# Editing a minibinder against a DUF35 domain protein

The target is a DUF35 domain-containing protein from Nitrososphaeria.

Target sequence: MILFDIIINYAEKGILLTTFCFSCKIHIWPPNRYCKFCFNKTGFRKINRKGILLEKSFSNLPDLVGYYGIGEFSGIRLIGSVDQSVLPYDRIRISQVGVKNNKLDLEFSKIEVKRLK

Starting binder sequence: NNSRSERRRERRRELRREFRELREQLRERIRMLREYERSGDGGGFKPFKRFLREEIRDIIRIMIRILRQL

Predicted structure:
């Protein structure tokens, strides 16, 4: 099992890789060796860790208790934990990349805008 | 010589491995979806369920295309 292990191993180091179709020029998520549109083999690529929160809800699912959201980054949608004060359509970043129970474990935080001089 | 035949056998082994990985990812997502639906959350996290269904559909599409190449 090569692809999943690669993603998890990098996530343990705080690095989020996705698969990318160079023919369609899109990120593929869930990670897959084959593009769902053209079936060409994909490569690995980092995404822009700045994005936007699309939705948020409290989850009582096993192993996912708490506030979670769906964020969009580089055209893909990812699930991550988020503080209850972050609102849909706030600008966010992936502030933590890790692994829990052999699964990707992401945290989102609001991008704060401060006065610039 | 037999390099073409060896590459075809290696490709098939790779495709079988990828199919098995996708099947496990599919099973996990189906279990999550069933658990969420069974919990009776009538107004709950509908976007999460939609997200899971979309992922399931994409996984199945690739699995079918792999089977056609074995």
């Amino acid at each position: 099992m090569i692809l999943f292990d690669i993603i998890i191993n990098y996530a343990e180091k705080g690095i989020l890789l996705t698969t990318f179709c160079f023919s369609c020029k899109i990120h593929i998520w869930p990670p897959n060796r084959y593009c769902k549109f053209c079936f060409n083999k994909t490569g690995f690529r980092k995404i822009n860790r700045k994005g936007i929160l699309l939705e948020k809800s409290f989850s009582n699912l096993p192993d996912l208790v708490g506030y979670y959201g769906i964020g969009e980054f580089s055209g893909i949608r990812l699930i991550g934990s988020v503080d209850q004060s972050v609102l849909p359509y706030d600008r966010i970043r992936i502030s933590q990349v890790g692994v829990k129970n052999n699964k990707l474990d992401l945290e989102f935080s609001k991008i704060e805008v401060k006065r610039l001089k | 010589n037999n390099s073409r035949s060896e590459r075809r056998r290696e490709r098939r082994r790779e495709l079988r491995r990828e199919f098995r990985e996708l099947r496990e990812q599919l099973r996990e997502r189906i279990r999550m979806l069933r658990e969420y639906e069974r919990s009776g959350d009538g107004g709950g996290f509908k976007p999460f369920k939609r997200f899971l269904r979309e992922e399931i559909r994409d996984i199945i599409r690739i699995m079918i295309r792999i089977l056609r190449q074995l």

All structures and effects described here are computed predictions, and none has been verified by experiment.

## L15I/F51M

Binder Leu15, in helix 1, rests against target Tyr34, while binder Phe51, in helix 2, lies against target Ile70, Arg77 and Ile79. Predicted binding is unchanged, and the starting design remains the parent sequence. Ile15 only grazes the tyrosine, but Met51 keeps the same partners, suggesting that this largely hydrophobic patch does not require an aromatic ring.

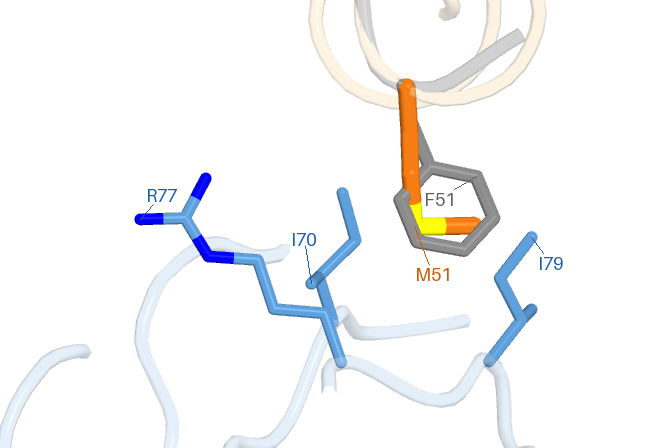
F51M beside target Ile70, Arg77 and Ile79, with the old side chain gray, the new one orange and target residues blue. Only one of the repeated predictions is pictured each time, with dashes for its possible hydrogen bonds; only those that persist from model to model count as bonds in the text.

## E21D

Binder Glu21, in helix 1, brushes the target's N-terminus, Met1 to Phe4. Shortening it leaves predicted binding about the same, and the edit is set aside. Asp21 retains the charge and light contact with target Ile2 to Phe4, so probably little is gained or lost.

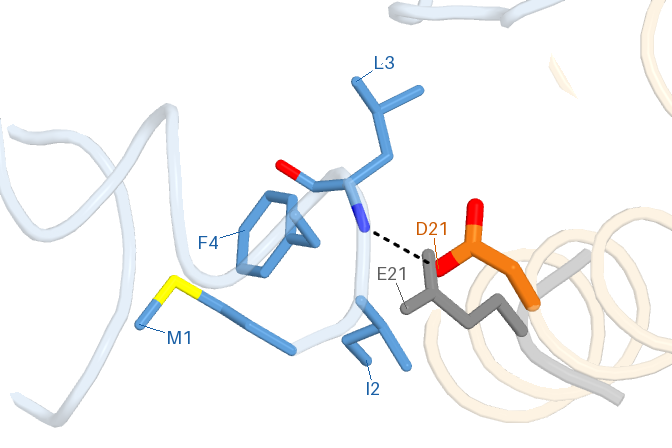
E21D with target Met1, Ile2, Leu3 and Phe4.

## E55F

Binder Glu55, in helix 2, sits against target Pro30. The edit has no clear effect on predicted binding and is not kept. Phe55 also reaches target Trp29, a plausible partner for a ring, but contacts lost elsewhere, including the salt bridge from binder Glu28 to target Lys103, may offset this.

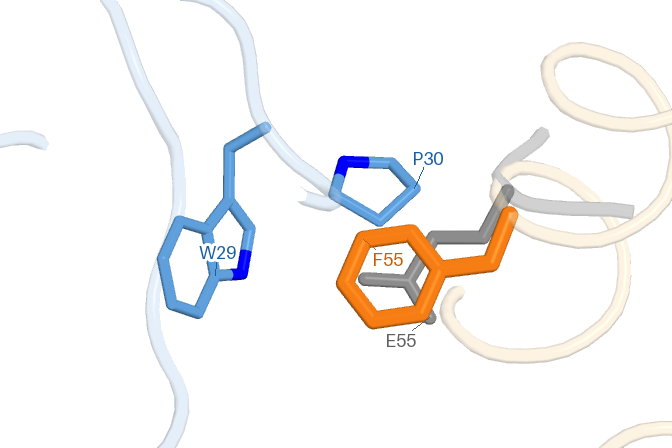
E55F with target Trp29 and Pro30.

## R17M/P47E

Binder Arg17 skims target Met1, and binder Pro47, early in helix 2, touches target Glu55. Predicted binding holds steady, so the parent sequence stays. Met17 has no lasting contact, and Glu47 still lies against the target glutamate. Binder Arg50 loses its salt bridge to that residue, perhaps balanced by new hydrogen bonds from helix 1 to the target backbone.

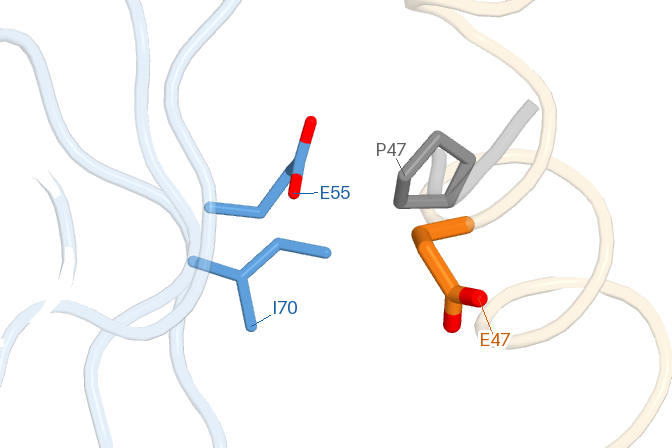
P47E with target Glu55 and Ile70.

## E28Q

Binder Glu28, in helix 1, forms a salt bridge with target Lys103. Removing the charge leaves predicted binding unchanged, and Glu28 stays. Gln28 makes no steady contact, implying that the bridge contributes little, as is common when water competes for the charges.

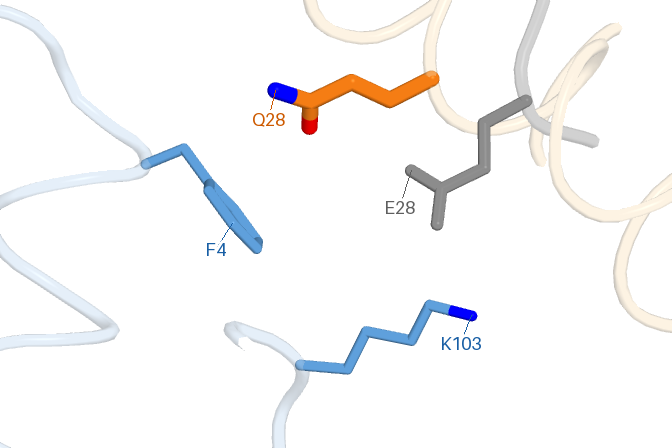
E28Q with target Phe4 and Lys103.

## E35R

Binder Glu35, late in helix 1, has no stable partner on the target. Reversing its charge is predicted to improve binding, and this design becomes the parent sequence. Arg35 forms a salt bridge with target Asp63. The likely benefit is that a long, positive side chain now complements an acidic loop residue that glutamate would tend to repel.

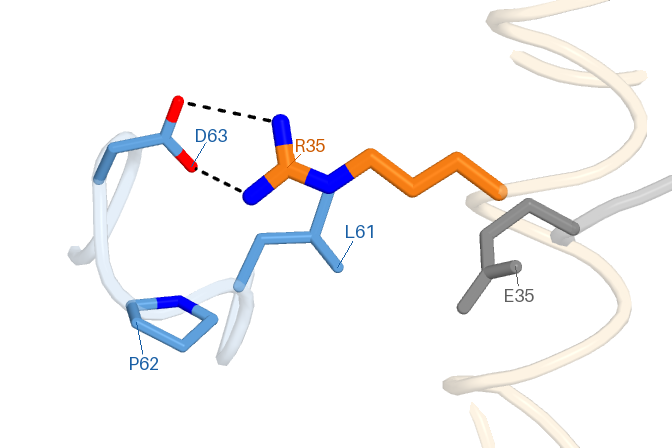
E35R with target Leu61, Pro62 and Asp63.

## R35H/R65I

Binder Arg35 pairs with target Asp63. Binder Arg65, in helix 2, lies against target Phe39 and hydrogen-bonds to the backbone of target Phe37. Predicted binding is greatly reduced, and both edits are dropped. The model cannot place this binder reliably, so its contacts are unknown. Shorter, mostly neutral histidine may forfeit the salt bridge, but either edit could be responsible.

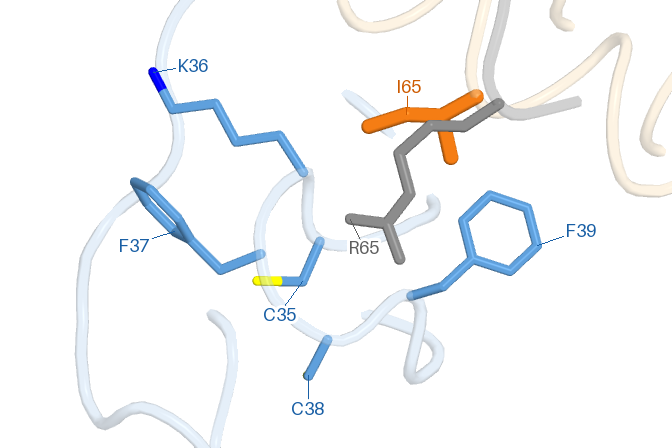
R65I with the target loop from Cys35 to Phe39.

## R65F

This design alters only binder Arg65, the neighbor of target Phe37 and Phe39. Predicted binding is about level, and the parent sequence stands. Phe65 cannot make the backbone hydrogen bond but meets target Tyr34 and Phe39, while binder Ile66 and Gln69 lose touch with the latter. Contacts appear to be redistributed without net gain.

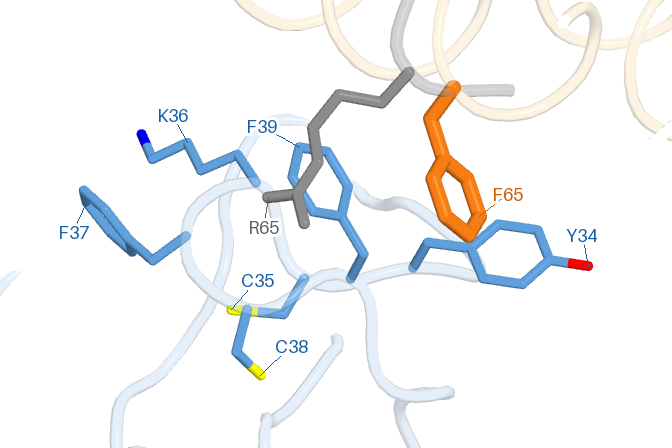
R65F with target Tyr34 through Phe39.

## L15V/E55D

These edits shorten binder Leu15, against target Tyr34, and binder Glu55, against target Pro30. Together they are predicted to impair binding and are discarded. Val15 scarcely reaches the tyrosine, while Asp55 still touches the proline. Ile15 loosened the same contact without evident cost, so that alone is a doubtful explanation. Valine and aspartate both favor helices less than the residues they replace, which may matter.

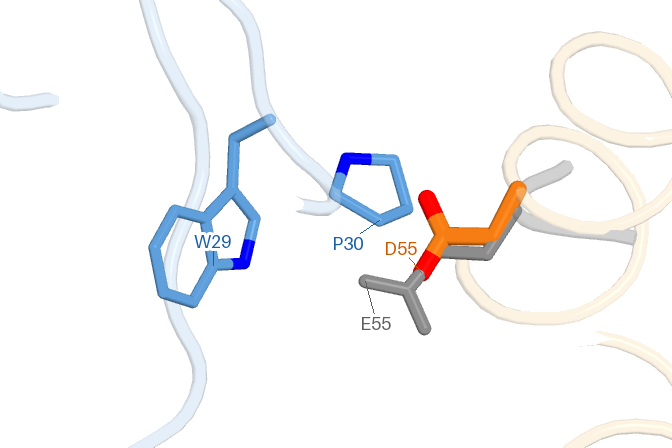
E55D with target Trp29 and Pro30.

## F45Q

Binder Phe45, near the start of helix 2, lies against target Ser59 and Leu61. With glutamine here, predicted binding is improved, and the edit enters the parent sequence. Gln45 hydrogen-bonds to target Asn60, binder Phe48 shifts from target Ile70 toward Ser59, and binder Arg35 picks up target Leu61. An amide probably suits this partly polar stretch better than a bulky ring.

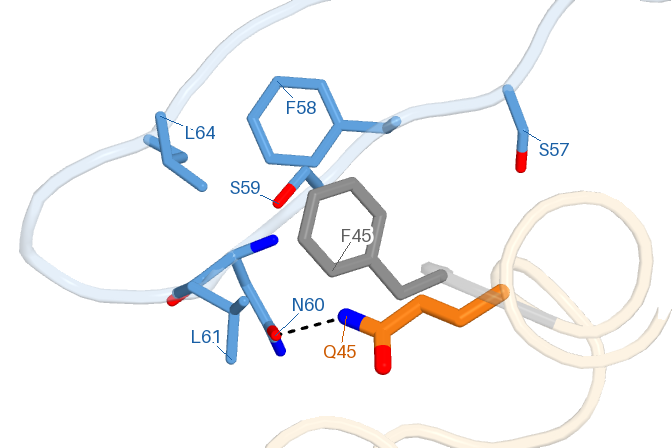
F45Q with target Ser57 through Leu61, and Leu64.

## Y36L

Binder Tyr36, late in helix 1, leans on target Leu61. The edit is predicted to impair binding, so tyrosine is retained. Leu36 still touches the target leucine, but binder Phe48 slips from target Ser59 back to Ile70. The larger ring and its hydroxyl may help maintain the arrangement that came with Gln45.

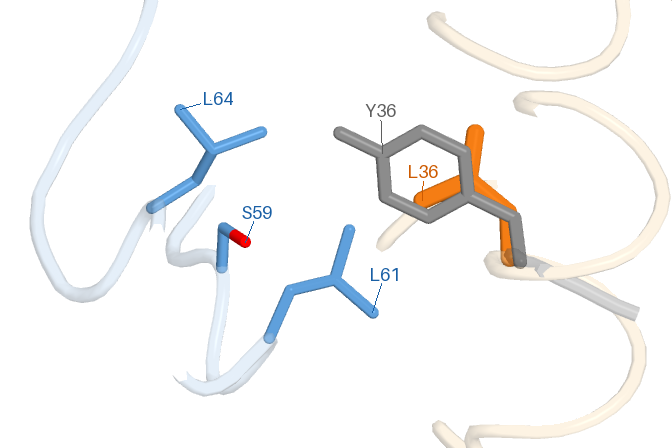
Y36L with target Ser59, Leu61 and Leu64.

## E21D/Q69H

Binder Glu21 now touches target Ile2 and hydrogen-bonds to the backbone of target Leu3. Binder Gln69, at the end of helix 2, contacts target Phe39. Predicted binding is improved, and both edits are carried forward.

Asp21 keeps its contact with target Ile2 and bonds to the backbone of target Phe4. His69 stays against target Phe39, which binder Leu15 now also reaches. A ring-to-ring contact could help, and E21D alone was neutral earlier, but that was in a different parent sequence, so the credit is uncertain.

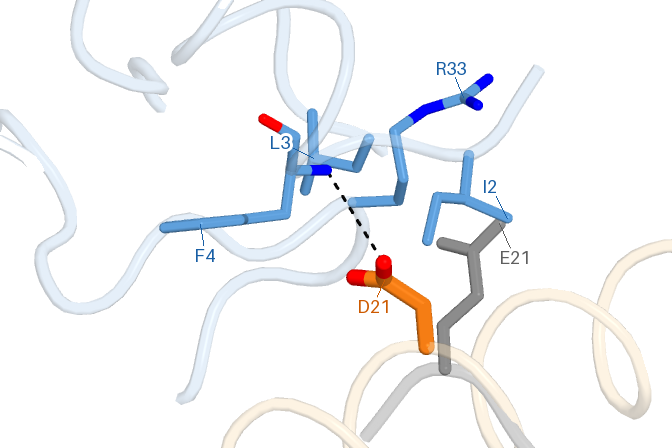
E21D with target Ile2, Leu3, Phe4 and Arg33.

## E18A/G44T

Binder Glu18, in helix 1, lies along target Arg33 and Tyr34 and hydrogen-bonds to the arginine's backbone. Binder Gly44, early in helix 2, bonds through its own backbone to target Ser57. The pair is predicted to improve binding and joins the parent sequence.

Ala18 touches only the tyrosine, Thr44 preserves the backbone bond, and binder Gln25 settles against target Pro31. Alanine may let the helix sit closer, or threonine may restrain a flexible backbone; this design cannot separate the two.

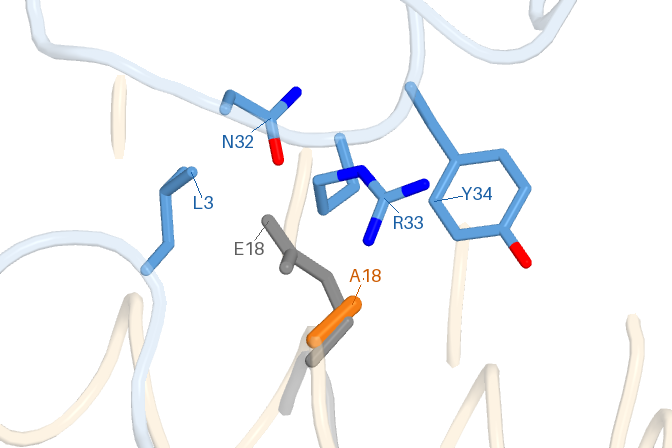
E18A with target Leu3, Asn32, Arg33 and Tyr34.

## F51L

Binder Phe51 covers target Ile70, Arg77 and Ile79. Predicted binding is essentially unchanged, and phenylalanine stays. Leu51 loses the arginine but keeps both isoleucines. As with methionine, hydrophobic cover of the isoleucines seems sufficient.

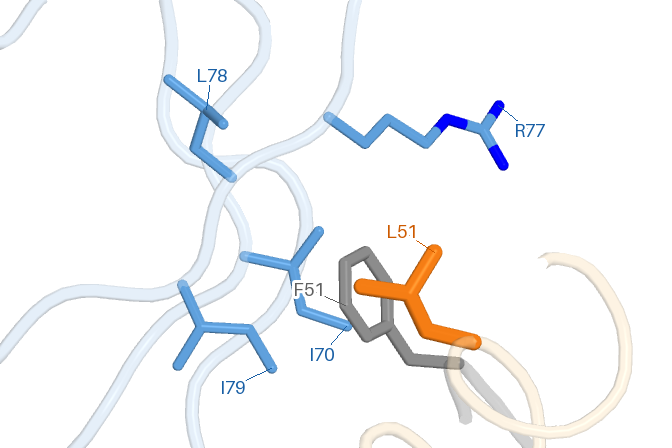
F51L with target Ile70, Arg77, Leu78 and Ile79.

## I59V

Binder Ile59, in helix 2, rests on target Pro30. Trimming it makes no appreciable difference to predicted binding, and the edit is not adopted. Val59 still reaches the proline, so the extra carbon appears dispensable.

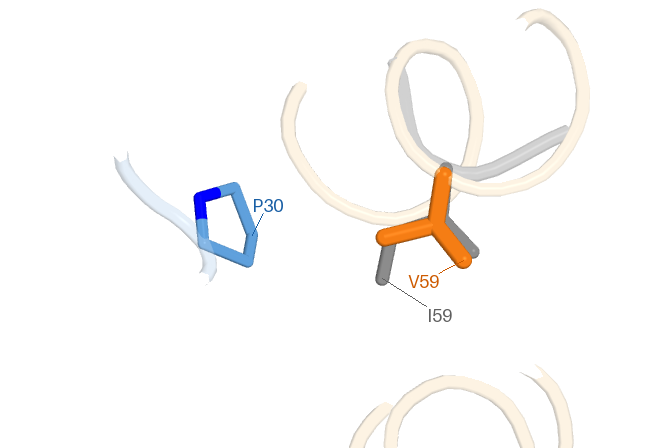
I59V with target Pro30.

## E55W

Here tryptophan replaces binder Glu55, next to target Pro30. Predicted binding is sharply reduced, and the design is rejected. Trp55 touches target Trp29 and Pro30, but binder Gln25, Arg29 and Phe48 lose their respective contacts with target Pro31, Pro30 and Phe58. Phenylalanine was tolerated in an earlier parent sequence, so the larger indole may be prying neighbors off the surface.

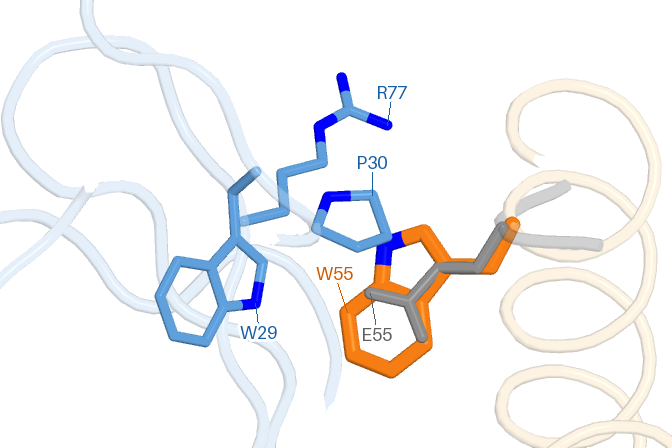
E55W with target Trp29, Pro30 and Arg77.

## R65Q

Binder Arg65 now hydrogen-bonds to the backbone of target Lys36 while touching target Phe39. Predicted binding stays the same, as does the parent sequence. Gln65 keeps the ring contact without the hydrogen bond, suggesting that neither that bond nor the positive charge is essential.

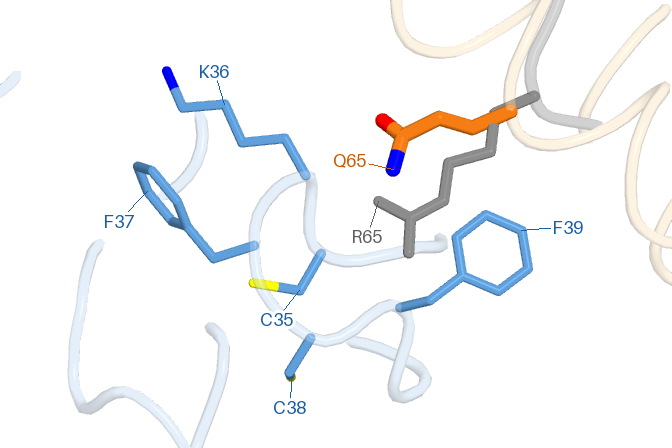
R65Q with target Cys35 through Phe39.

## E24Q/R65Q

Binder Glu24, in helix 1, has no consistent target contact; binder Arg65 meets target Lys36 and Phe39. Predicted binding is unchanged, and neither edit is kept. Gln24 finds no partner, and Gln65 again touches only the phenylalanine, so the added edit appears to contribute little.

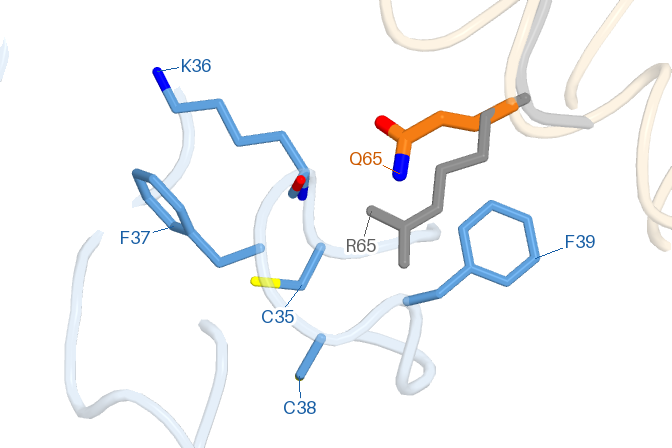
R65Q with target Cys35, Lys36, Phe37, Cys38 and Phe39.

## E24Q

This design neutralizes only binder Glu24, which lacks a steady target partner. Predicted binding is unaffected, and the parent sequence is retained. Gln24 just brushes target Ile2, probably too lightly to matter.

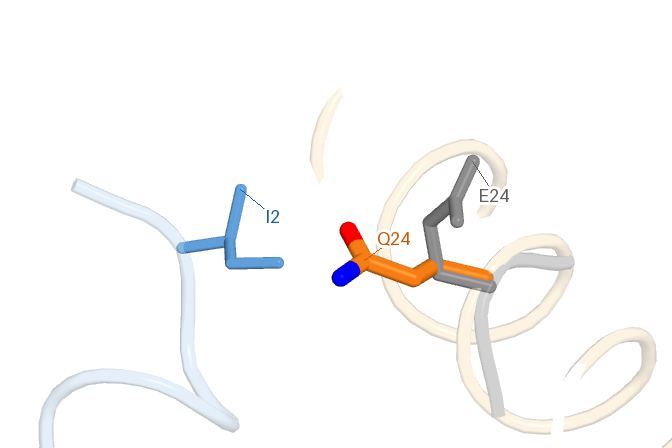
E24Q with target Ile2.

## The final design and what the target favors

The best design carries E18A/E21D/E35R/G44T/F45Q/Q69H. It is predicted to bind far better than the starting design, with a confidently modelled interface.

Final binder sequence: NNSRSERRRERRRELRRAFRDLREQLRERIRMLRRYERSGDGGTQKPFKRFLREEIRDIIRIMIRILRHL

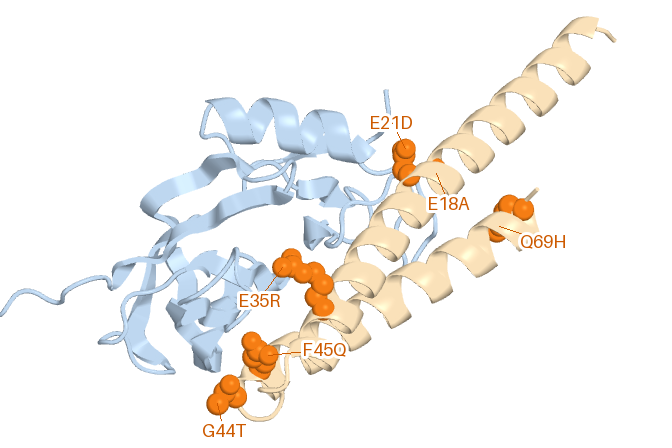
The final complex, with the target pale blue, the binder pale orange and side chains that differ from the start as orange spheres.

The clearest predicted preferences lie along target Ser59 to Asp63. They favor binder Arg35 opposite the aspartate, a hydrogen-bonding Gln45 beside target Asn60, and binder Tyr36, which touches target Leu61 and, in the final model, hydrogen-bonds to target Ser59. Nearby, binder Phe48 covers target Ser57 to Ser59 and Tyr68.

Elsewhere, the predictions favor hydrophobic cover: phenylalanine, methionine or leucine at binder position 51 over target Ile70 and Ile79, and isoleucine or valine at binder position 59 against target Pro30. Binder Leu15, Ile62, Arg65, Ile66 and His69 surround target Phe39, with position 65 also accepting phenylalanine or glutamine. Binder Ala18 with Thr44, and Asp21 with His69, are supported only as pairs. The charges at binder positions 24 and 28 appear optional.

The predictions argue against tryptophan at binder position 55, leucine at binder position 36, and the combinations L15V/E55D and R35H/R65I. Overall, they favor matching charge and polarity along the target's Asn60 to Asp63 loop and covering its hydrophobic patches without bulk that displaces neighboring contacts.